Antibody Fv designs against a Clostridium Hpt domain protein

The target is an Hpt (histidine phosphotransfer) domain-containing protein from Clostridium, and the sequence used here may be a single domain of it.

Target sequence: MQERFLLELKEIGVDIDGAISRLCNNIDLYKKLLNKFLEDKNFEMLIDSLENSDYKNIEIYAHTLKGLSGNLGFVELSKTCAEMVESIRKEELDSLSNIEEKIKSQYMELTTLIRMF

Starting antibody Fv: VH: EVQLVESGAEVKKPGASVKVSCKASGYTSYYDLIHWVRQAPGQRLEWMGWIMEVSGRTKYSQKFQDRVTITRDTSASTAYMELSSLRSEDTAIYYCARLVLTTVETDGDITILRIYYWGQGTLVTVSS VL: QSALTQPASVSGSPGQSITISCTGTSSVDIGDSPVSWFQQHPGKAPKLMLYDNSNRRSGVSSRFSGSKSGNTASLTISGLQAEDEADYYCSSPVEGALYVFGGGTKLTVL

Predicted complex (target, then binder):
Amino acid sequence: MQERFLLELKEIGVDIDGAISRLCNNIDLYKKLLNKFLEDKNFEMLIDSLENSDYKNIEIYAHTLKGLSGNLGFVELSKTCAEMVESIRKEELDSLSNIEEKIKSQYMELTTLIRMF
Amino acid sequence: EVQLVESGAEVKKPGASVKVSCKASGYTSYYDLIHWVRQAPGQRLEWMGWIMEVSGRTKYSQKFQDRVTITRDTSASTAYMELSSLRSEDTAIYYCARLVLTTVETDGDITILRIYYWGQGTLVTVSS
Amino acid sequence: QSALTQPASVSGSPGQSITISCTGTSSVDIGDSPVSWFQQHPGKAPKLMLYDNSNRRSGVSSRFSGSKSGNTASLTISGLQAEDEADYYCSSPVEGALYVFGGGTKLTVL
Repeated sequence: MQERFLLELKEIGVDIDGAISRLCNNIDLYKKLLNKFLEDKNFEMLIDSLENSDYKNIEIYAHTLKGLSGNLGFVELSKTCAEMVESIRKEELDSLSNIEEKIKSQYMELTTLIRMF
Repeated sequence: EVQLVESGAEVKKPGASVKVSCKASGYTSYYDLIHWVRQAPGQRLEWMGWIMEVSGRTKYSQKFQDRVTITRDTSASTAYMELSSLRSEDTAIYYCARLVLTTVETDGDITILRIYYWGQGTLVTVSS
Repeated sequence: QSALTQPASVSGSPGQSITISCTGTSSVDIGDSPVSWFQQHPGKAPKLMLYDNSNRRSGVSSRFSGSKSGNTASLTISGLQAEDEADYYCSSPVEGALYVFGGGTKLTVL
């Protein structure tokens, strides 16, 4: 994974500098964590929970994905996951479908870019 | 296994536009990139751009960015390339190439597979 | 000019081994990039031979192998056969998530 590839993530809103700074400027570790994010199952489990209207697990998996995304600098995905957690906690369930579509689009675009390199 | 079928040959006059389609059958995913690559007679392969299946984000070669538009219809498993303001030097075979990006997990490691599938090519002839 | 430099032609006799190089320019670094190799017979679409620098596509003969060292990728064909006569292209993602192809190498089997 070329260091210049990280600029493509930055172009779509990833806070590369913040994430790498939290890792003591270890760029190689950041690249490794990006690849490990592809193994993470919280997105799949979130989608499955949404399909089954399992609101307890929706909150758990959205909250976990929020934290993982935040650590890697995926600011927009983390924010959208936070919106889903908030909607569950406030019982504003009519908005979940729109939030789900945003999470899917954001997650799949990020992971497609990571798979390219 | 993915199969790509492109639209039929086209004959165009200078100044016209052409739109080539590329329909996929078999396995496809939102993680795919669809490339367009052209080849003038006797010449080398020349990358034109790609579109990301999931988002519709595009990247274009600097040479073509002012004249090329790549789109896709996810429900029809079809990508399109439109080239405008045609000139005689645009006479070429236009290929679509679908890059399928998948992952395989083995004992704590992840391997990314980057497999290309090619359409049969579409001849576009530009003559006055 | 192509951003990836390949020799214009390479030749070999049946049974020999040949190597085709693919080198990035000073502004195009492929050292950490997944390089792909394509074979193209006259009048046919390109066919994926190798991906990710050294992995053979399913159904490709073990006579084809790939490697990369520094900014140079290499395709090696051992046990050269008449049907190997074709054009060979390398390709790689580069800065800006753009893609480039090498200029192509015509392999002639003598």

The site is mostly helical. It takes in Arg4, Phe5, Glu8, Glu11 and Ile12 near the N-terminus, a patch from Asn35 to Lys41, and the helical face from Ser105 to Met116. Gln2 and Phe117 lie in loops at the two ends of the chain.

Antibody residues carry H: for the heavy chain or L: for the light chain, numbered sequentially along each, and residues without a prefix belong to the target. Each design is made from and compared with the template, the best design up to that point. All structures and outcomes here are computed, so a higher or lower score reflects predicted binding and nothing measured.

Design 1. H:Val54→Thr and H:Lys59→Leu in CDR-H2, together with L:Gly96→Val in CDR-L3, score far below the template. In the starting complex H:Val54 rests against Met108, H:Lys59 forms salt bridges with Glu8 and Glu11, and the backbone of L:Gly96 hydrogen-bonds to Glu8. The new design cannot be placed reliably on the target, so its contacts are unknown. Two changes affect partners of Glu8, which may matter, but their effects cannot be separated. The starting design remains the template.

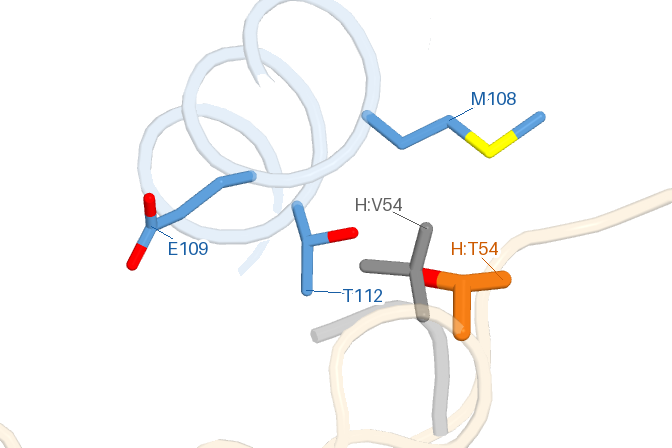
H:Val54→Thr near Met108, Glu109 and Thr112, with the old side chain in gray, the new one in orange and target residues in blue. In every panel, a dashed line is a polar contact in that particular model; only those that persist from model to model count as bonds in the text.

Design 2. On its own, L:Gly96→Asp scores below the template. The glycine backbone offers Glu8 a hydrogen bond, whereas aspartate puts a carboxylate close to that of the glutamate. Trading a hydrogen bond for repulsion between like charges is the likely cost, and glycine stays.

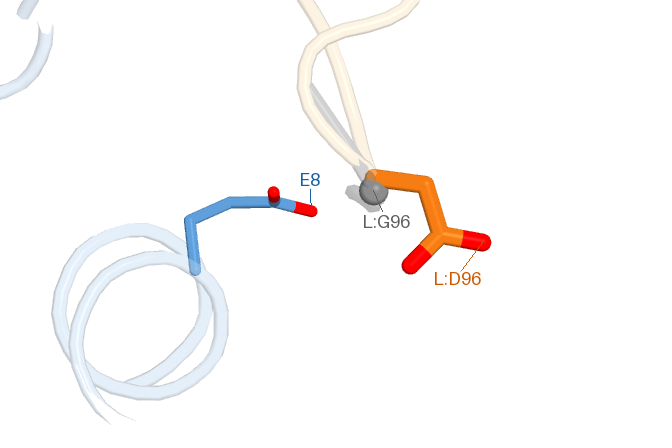
L:Gly96→Asp shown with Glu8 of the target.

Design 3. H:Ile112→Ala, in CDR-H3, also scores below the template. Isoleucine lies against Leu38 and Arg115, while alanine only grazes Arg115. Further off, H:Trp50 leaves Met116, H:Glu105 loses its salt bridge with Lys41, and the backbone of H:Gly108 loses a hydrogen bond to Lys36. The spread of these losses suggests that the larger side chain helps seat this long loop on the target. Isoleucine is retained.

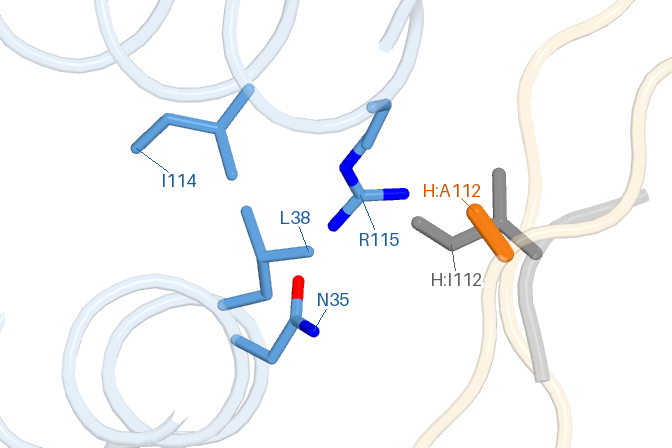
H:Ile112→Ala with Asn35, Leu38, Ile114 and Arg115.

Design 4. With H:Tyr31→Asn in CDR-H1, the design scores above the template. The tyrosine ring covers Met108, Thr112 and Arg115, and the smaller amide instead hydrogen-bonds to Thr112. H:Ser55 comes into contact with Glu109, and H:Thr103 switches from leaning on Arg115 to hydrogen-bonding with it, although the backbone hydrogen bonds from H:Leu101 to Arg115 and H:Gly108 to Lys36 disappear. A compact polar residue may let the neighbouring loops settle better against the helix. This design becomes the template.

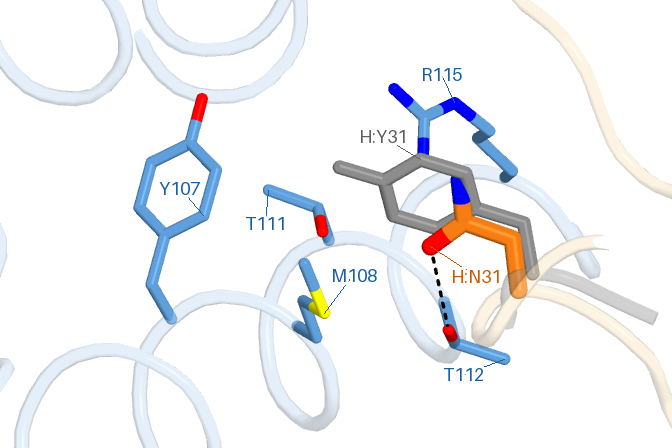
H:Tyr31→Asn with Tyr107, Met108, Thr111, Thr112 and Arg115.

Design 5. H:Thr103→Val, in CDR-H3, scores about level with the template. Valine has nearly the shape of threonine but no hydroxyl, so the hydrogen bond to Arg115 gives way to simple packing. H:Leu101 regains its backbone hydrogen bond to Arg115, and H:Asn31 both contacts Arg115 and bonds to the Met108 backbone. These gains may offset the loss, as arginine offers both a polar tip and a nonpolar stem. The template keeps threonine.

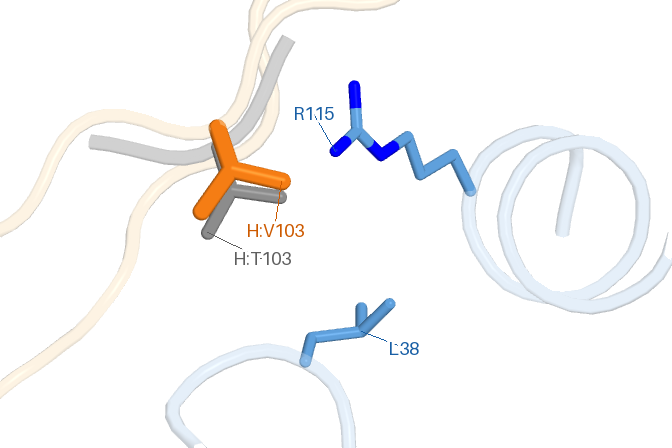
H:Thr103→Val beside Leu38 and Arg115.

Design 6. The combination of H:Arg57→His in CDR-H2, H:Arg114→Leu in CDR-H3 and L:Gly31→Gln in CDR-L1 scores far below the template. In the template H:Arg57 lies along Glu11 and Ile12 and forms a salt bridge with Glu11, H:Arg114 hydrogen-bonds to the Arg115 backbone, and L:Gly31 just brushes Gln2. No dependable complex emerges for the new sequence. Removing two arginines with polar partners is a plausible cause, but no single change can be blamed, and all three are dropped.

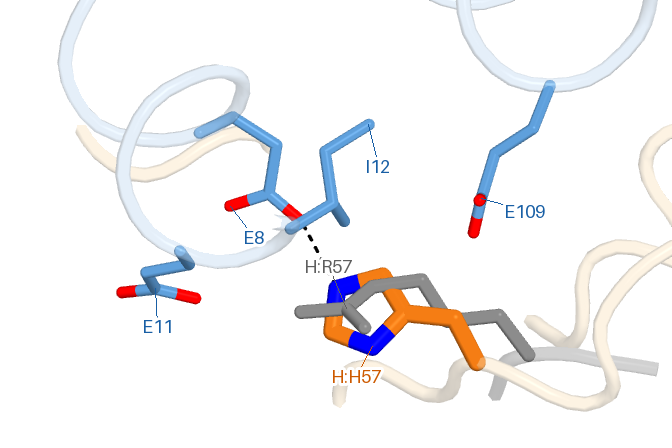
H:Arg57→His with Glu8, Glu11, Ile12 and Glu109.

Design 7. L:Val94→Asp, in CDR-L3, yields a design that scores below the template. Valine makes only slight contact with Phe5, and aspartate makes equally slight contact with Phe117. H:Arg57 gains a salt bridge with Glu8 and H:Ile110 reaches Leu38, while H:Leu101 comes off Met116. These shifts give no clear explanation, though a carboxylate may be poorly suited to a place near two phenyl rings. Valine stays.

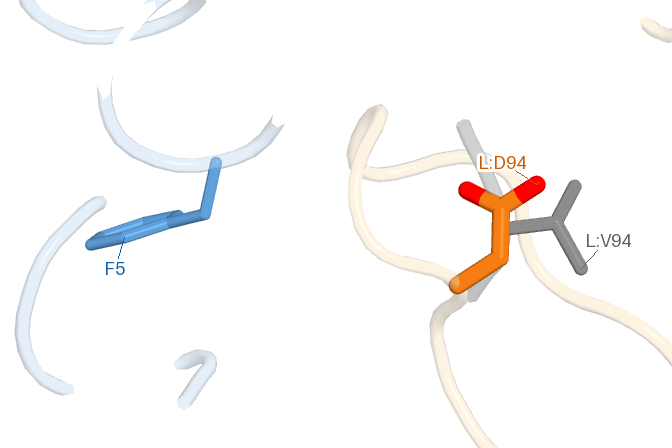
L:Val94→Asp shown with Phe5.

Design 8. H:Arg57→Lys scores below the template despite preserving the positive charge. Arginine pairs with Glu11 and touches Ile12, whereas lysine pairs with Glu109, which was the arginine's partner in the starting design. Within CDR-H2, H:Met52 loses Leu113, H:Val54 loses its contact with Glu109, and H:Ser55 loses a hydrogen bond to that glutamate. New contacts from H:Asn31 to Arg115, H:Leu33 to Thr112 and H:Thr103 to Leu38 apparently do not compensate. The longer side chain and flat guanidinium group of arginine seem to fit this loop's surroundings better, and it is kept.

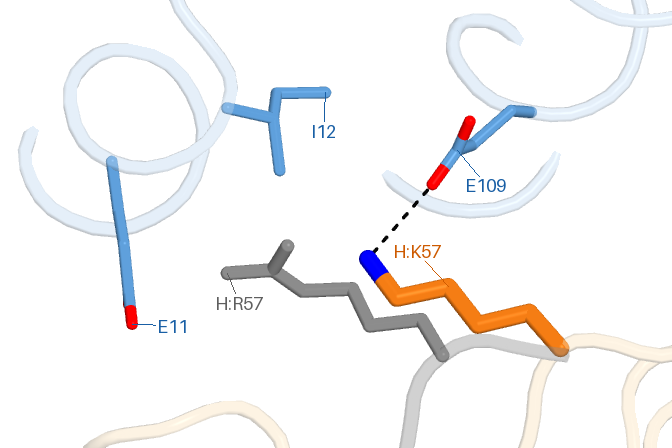
H:Arg57→Lys with Glu11, Ile12 and Glu109.

Design 9. Made together, H:Thr102→Asp in CDR-H3, L:Ser33→Ala in CDR-L1 and L:Pro93→Val in CDR-L3 score above the template. H:Asp102 is only marginally in contact with Arg115, as the threonine was. L:Ala33 gives up the serine's hydrogen bond to Gln2 and has no consistent partner in this model, while L:Val93 sits against Phe117 as the proline did. The contacts do not account for the gain. A negative charge near Arg115 or a better nonpolar fit at Phe117 could contribute, but neither is tested alone. All three changes enter the template.

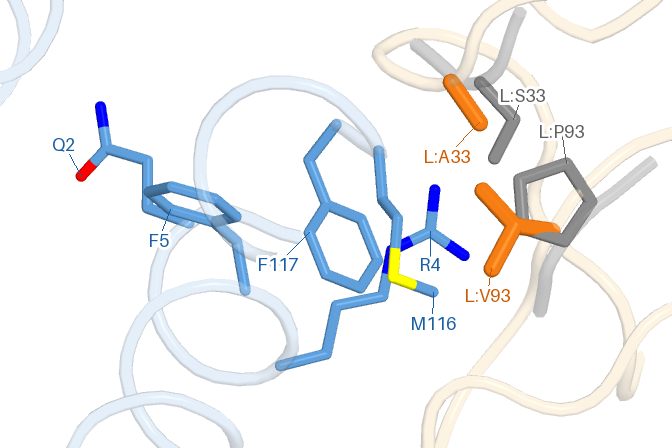
L:Pro93→Val and L:Ser33→Ala with Gln2, Arg4, Phe5, Met116 and Phe117.

Design 10. After L:Pro34→Phe in CDR-L1, the design scores below the template. Proline contacts Phe117, and phenylalanine reaches both Phe117 and Met116, while H:Ile112 loses touch with Leu38. The added hydrophobic contact brings no net benefit, perhaps because the ring crowds the target's C-terminus or because proline helps hold the loop's shape. Proline remains.

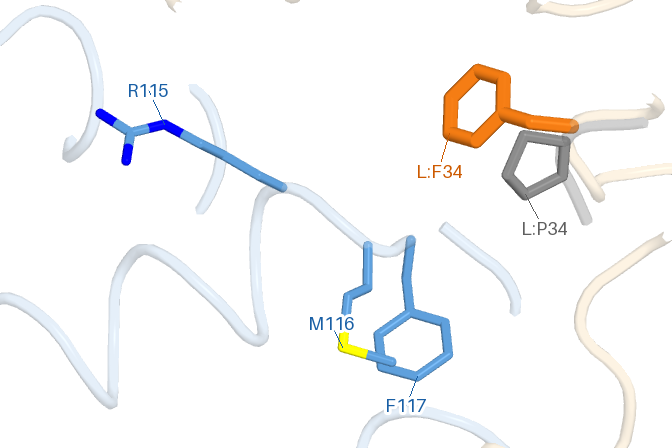
L:Pro34→Phe with Arg115, Met116 and Phe117.

Design 11. H:Asn31→Leu scores below the template. In the current model asparagine only skims Met108, Thr112 and Arg115, and leucine settles against Met108. Both leucine and tyrosine make nonpolar contact here, yet asparagine is preferred to each. Small size and polarity may therefore count for more than any particular contact, since the hydrogen bond to Thr112 does not appear in every model. Asparagine stays.

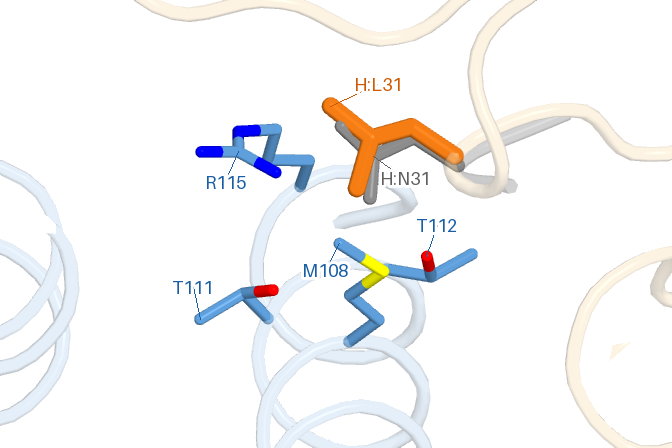
H:Asn31→Leu with Met108, Thr111, Thr112 and Arg115.

Design 12. The single change H:Leu33→Tyr, in CDR-H1, scores far below the template. Leucine rests on Met116. Tyrosine keeps that contact, adds Thr112 and hydrogen-bonds to the Thr112 backbone, while H:Ile112 again parts from Leu38. The local contacts look favorable and do not explain so large a drop. One possibility is that the rigid ring is too long for a space shared with other residues around Met116. Leucine is retained.

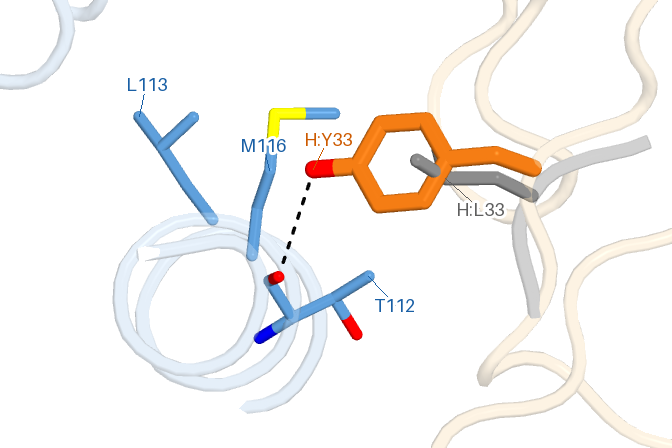
H:Leu33→Tyr with Thr112, Leu113 and Met116.

Design 13. H:Lys59→Thr scores far below the template. Lysine forms salt bridges with both Glu8 and Glu11, whereas the short, neutral threonine finds no lasting contact, and H:Met52 also slips off Leu113. The two glutamates sit about one helical turn apart and appear to need a long, positively charged partner. The same loss could have contributed in design 1, where this position was leucine. Lysine stays.

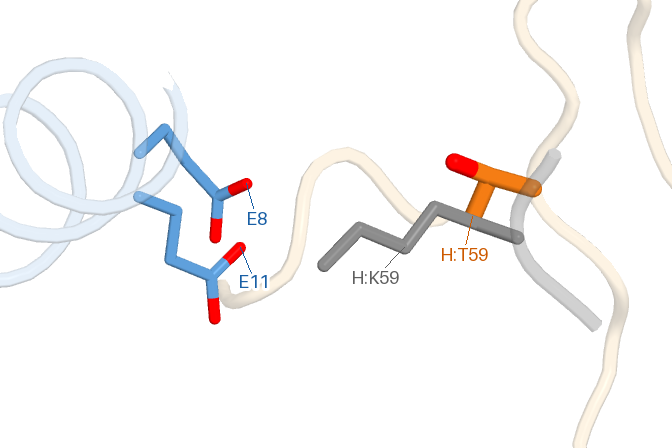
H:Lys59→Thr shown with Glu8 and Glu11.

Design 14. H:Asp32→Tyr, in CDR-H1, scores above the template. Aspartate has no consistent contact with the target, and tyrosine comes only fleetingly near Thr112. H:Asn31 now lies against Met108, while H:Tyr30 largely withdraws from it. H:Ile112 loses Leu38 here too, so that loss alone is a weak explanation for designs 10 and 12. Direct contacts say little about the gain, which may come from reshaping CDR-H1 or removing a negative charge opposite a site rich in glutamates. This design is the new template.

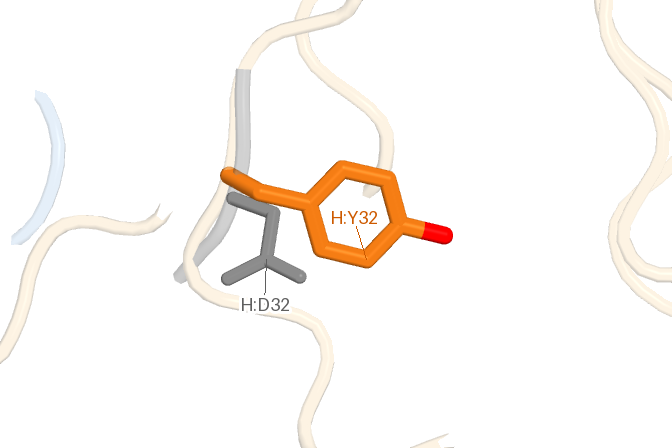
H:Asp32→Tyr, with no target residue near enough to be drawn.

Design 15. H:Tyr30→Asp in CDR-H1, combined with H:Glu105→Ile and H:Ile110→Val in CDR-H3, scores below the template. The faint contact of H:Tyr30 with Met108 goes, as does the salt bridge from H:Glu105 to Lys41, while H:Val110 stays on Glu39 as the isoleucine did. H:Asn31 leaves Met108, L:Val93 leaves Phe5, and L:Asp32 moves from Gln2 to Met1. The broken salt bridge is a reasonable suspect, but it is not isolated. None of the changes is kept.

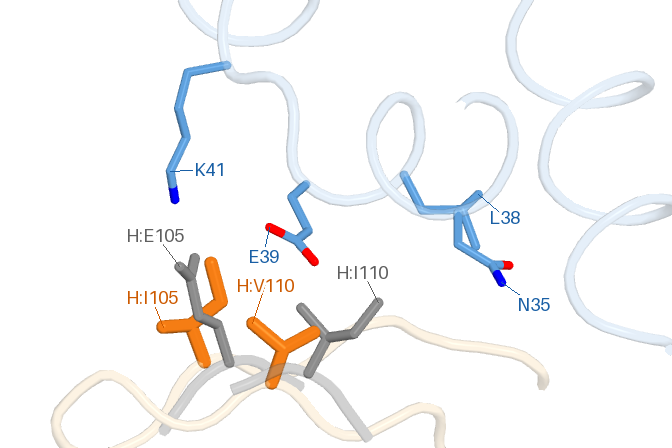
H:Ile110→Val and H:Glu105→Ile with Asn35, Leu38, Glu39 and Lys41.

Design 16. A design carrying H:Val54→Ile in CDR-H2, plus H:Leu101→Val and H:Asp102→Pro in CDR-H3, scores far below the template. H:Ile54 keeps Ser105 and Met108 but loses Glu109. H:Leu101 spans Thr112, Arg115 and Met116, whereas the shorter valine reaches only Arg115, adding a backbone hydrogen bond to it. H:Pro102 is as marginal to Arg115 as the aspartate. H:Thr103 loses its hydrogen bond to Arg115, while H:Tyr30 returns to Met108 and H:Asn31 bonds to Thr111. Reduced cover of the helix and a proline constraining the loop could each contribute. The template is unchanged.

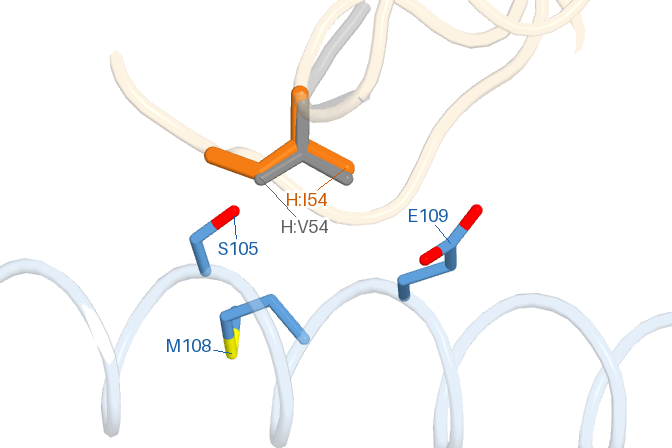
H:Val54→Ile with Ser105, Met108 and Glu109.

The best overall is design 14, which scores far above the starting Fv and has a confidently predicted interface. It carries H:Tyr31→Asn, H:Asp32→Tyr, H:Thr102→Asp, L:Ser33→Ala and L:Pro93→Val.

Final sequence: VH: EVQLVESGAEVKKPGASVKVSCKASGYTSYNYLIHWVRQAPGQRLEWMGWIMEVSGRTKYSQKFQDRVTITRDTSASTAYMELSSLRSEDTAIYYCARLVLDTVETDGDITILRIYYWGQGTLVTVSS VL: QSALTQPASVSGSPGQSITISCTGTSSVDIGDAPVSWFQQHPGKAPKLMLYDNSNRRSGVSSRFSGSKSGNTASLTISGLQAEDEADYYCSSVVEGALYVFGGGTKLTVL

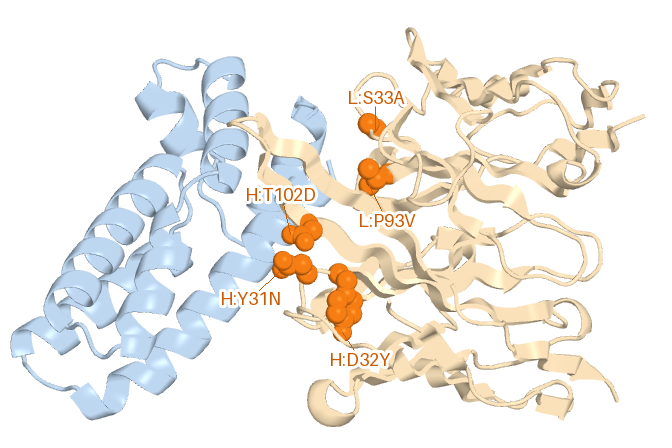
The whole final complex, with the target in pale blue, the antibody in pale orange and side chains that differ from the start as orange spheres.

The predictions favor a binder that covers the target's C-terminal helix with well-fitted nonpolar side chains. H:Leu33, H:Trp50, H:Leu101 and L:Tyr99 surround Met116, while H:Met52 and H:Val54 cover the stretch from Ser105 to Leu113. Phe5 and Phe117 are met by the compact residues L:Ala33, L:Pro34, L:Val93 and L:Ala97. Arg115 takes hydrogen bonds from H:Thr103 and H:Arg114 and packing from H:Ile112, where alanine appears too small, and valine does about as well as threonine at H:103.

On the acidic side of the site, the predictions favor long cationic residues: H:Lys59 for Glu8 and Glu11, and arginine over lysine at H:57. H:Glu105 pairs with Lys41, although its contribution is not tested alone. In CDR-H1, small polar asparagine is preferred at H:31 and tyrosine over aspartate at H:32. The changes predicted to weaken binding include removing the charge at H:59, placing aspartate at L:94 or L:96, and putting aromatic rings at H:33 or L:34, even when those rings add contacts.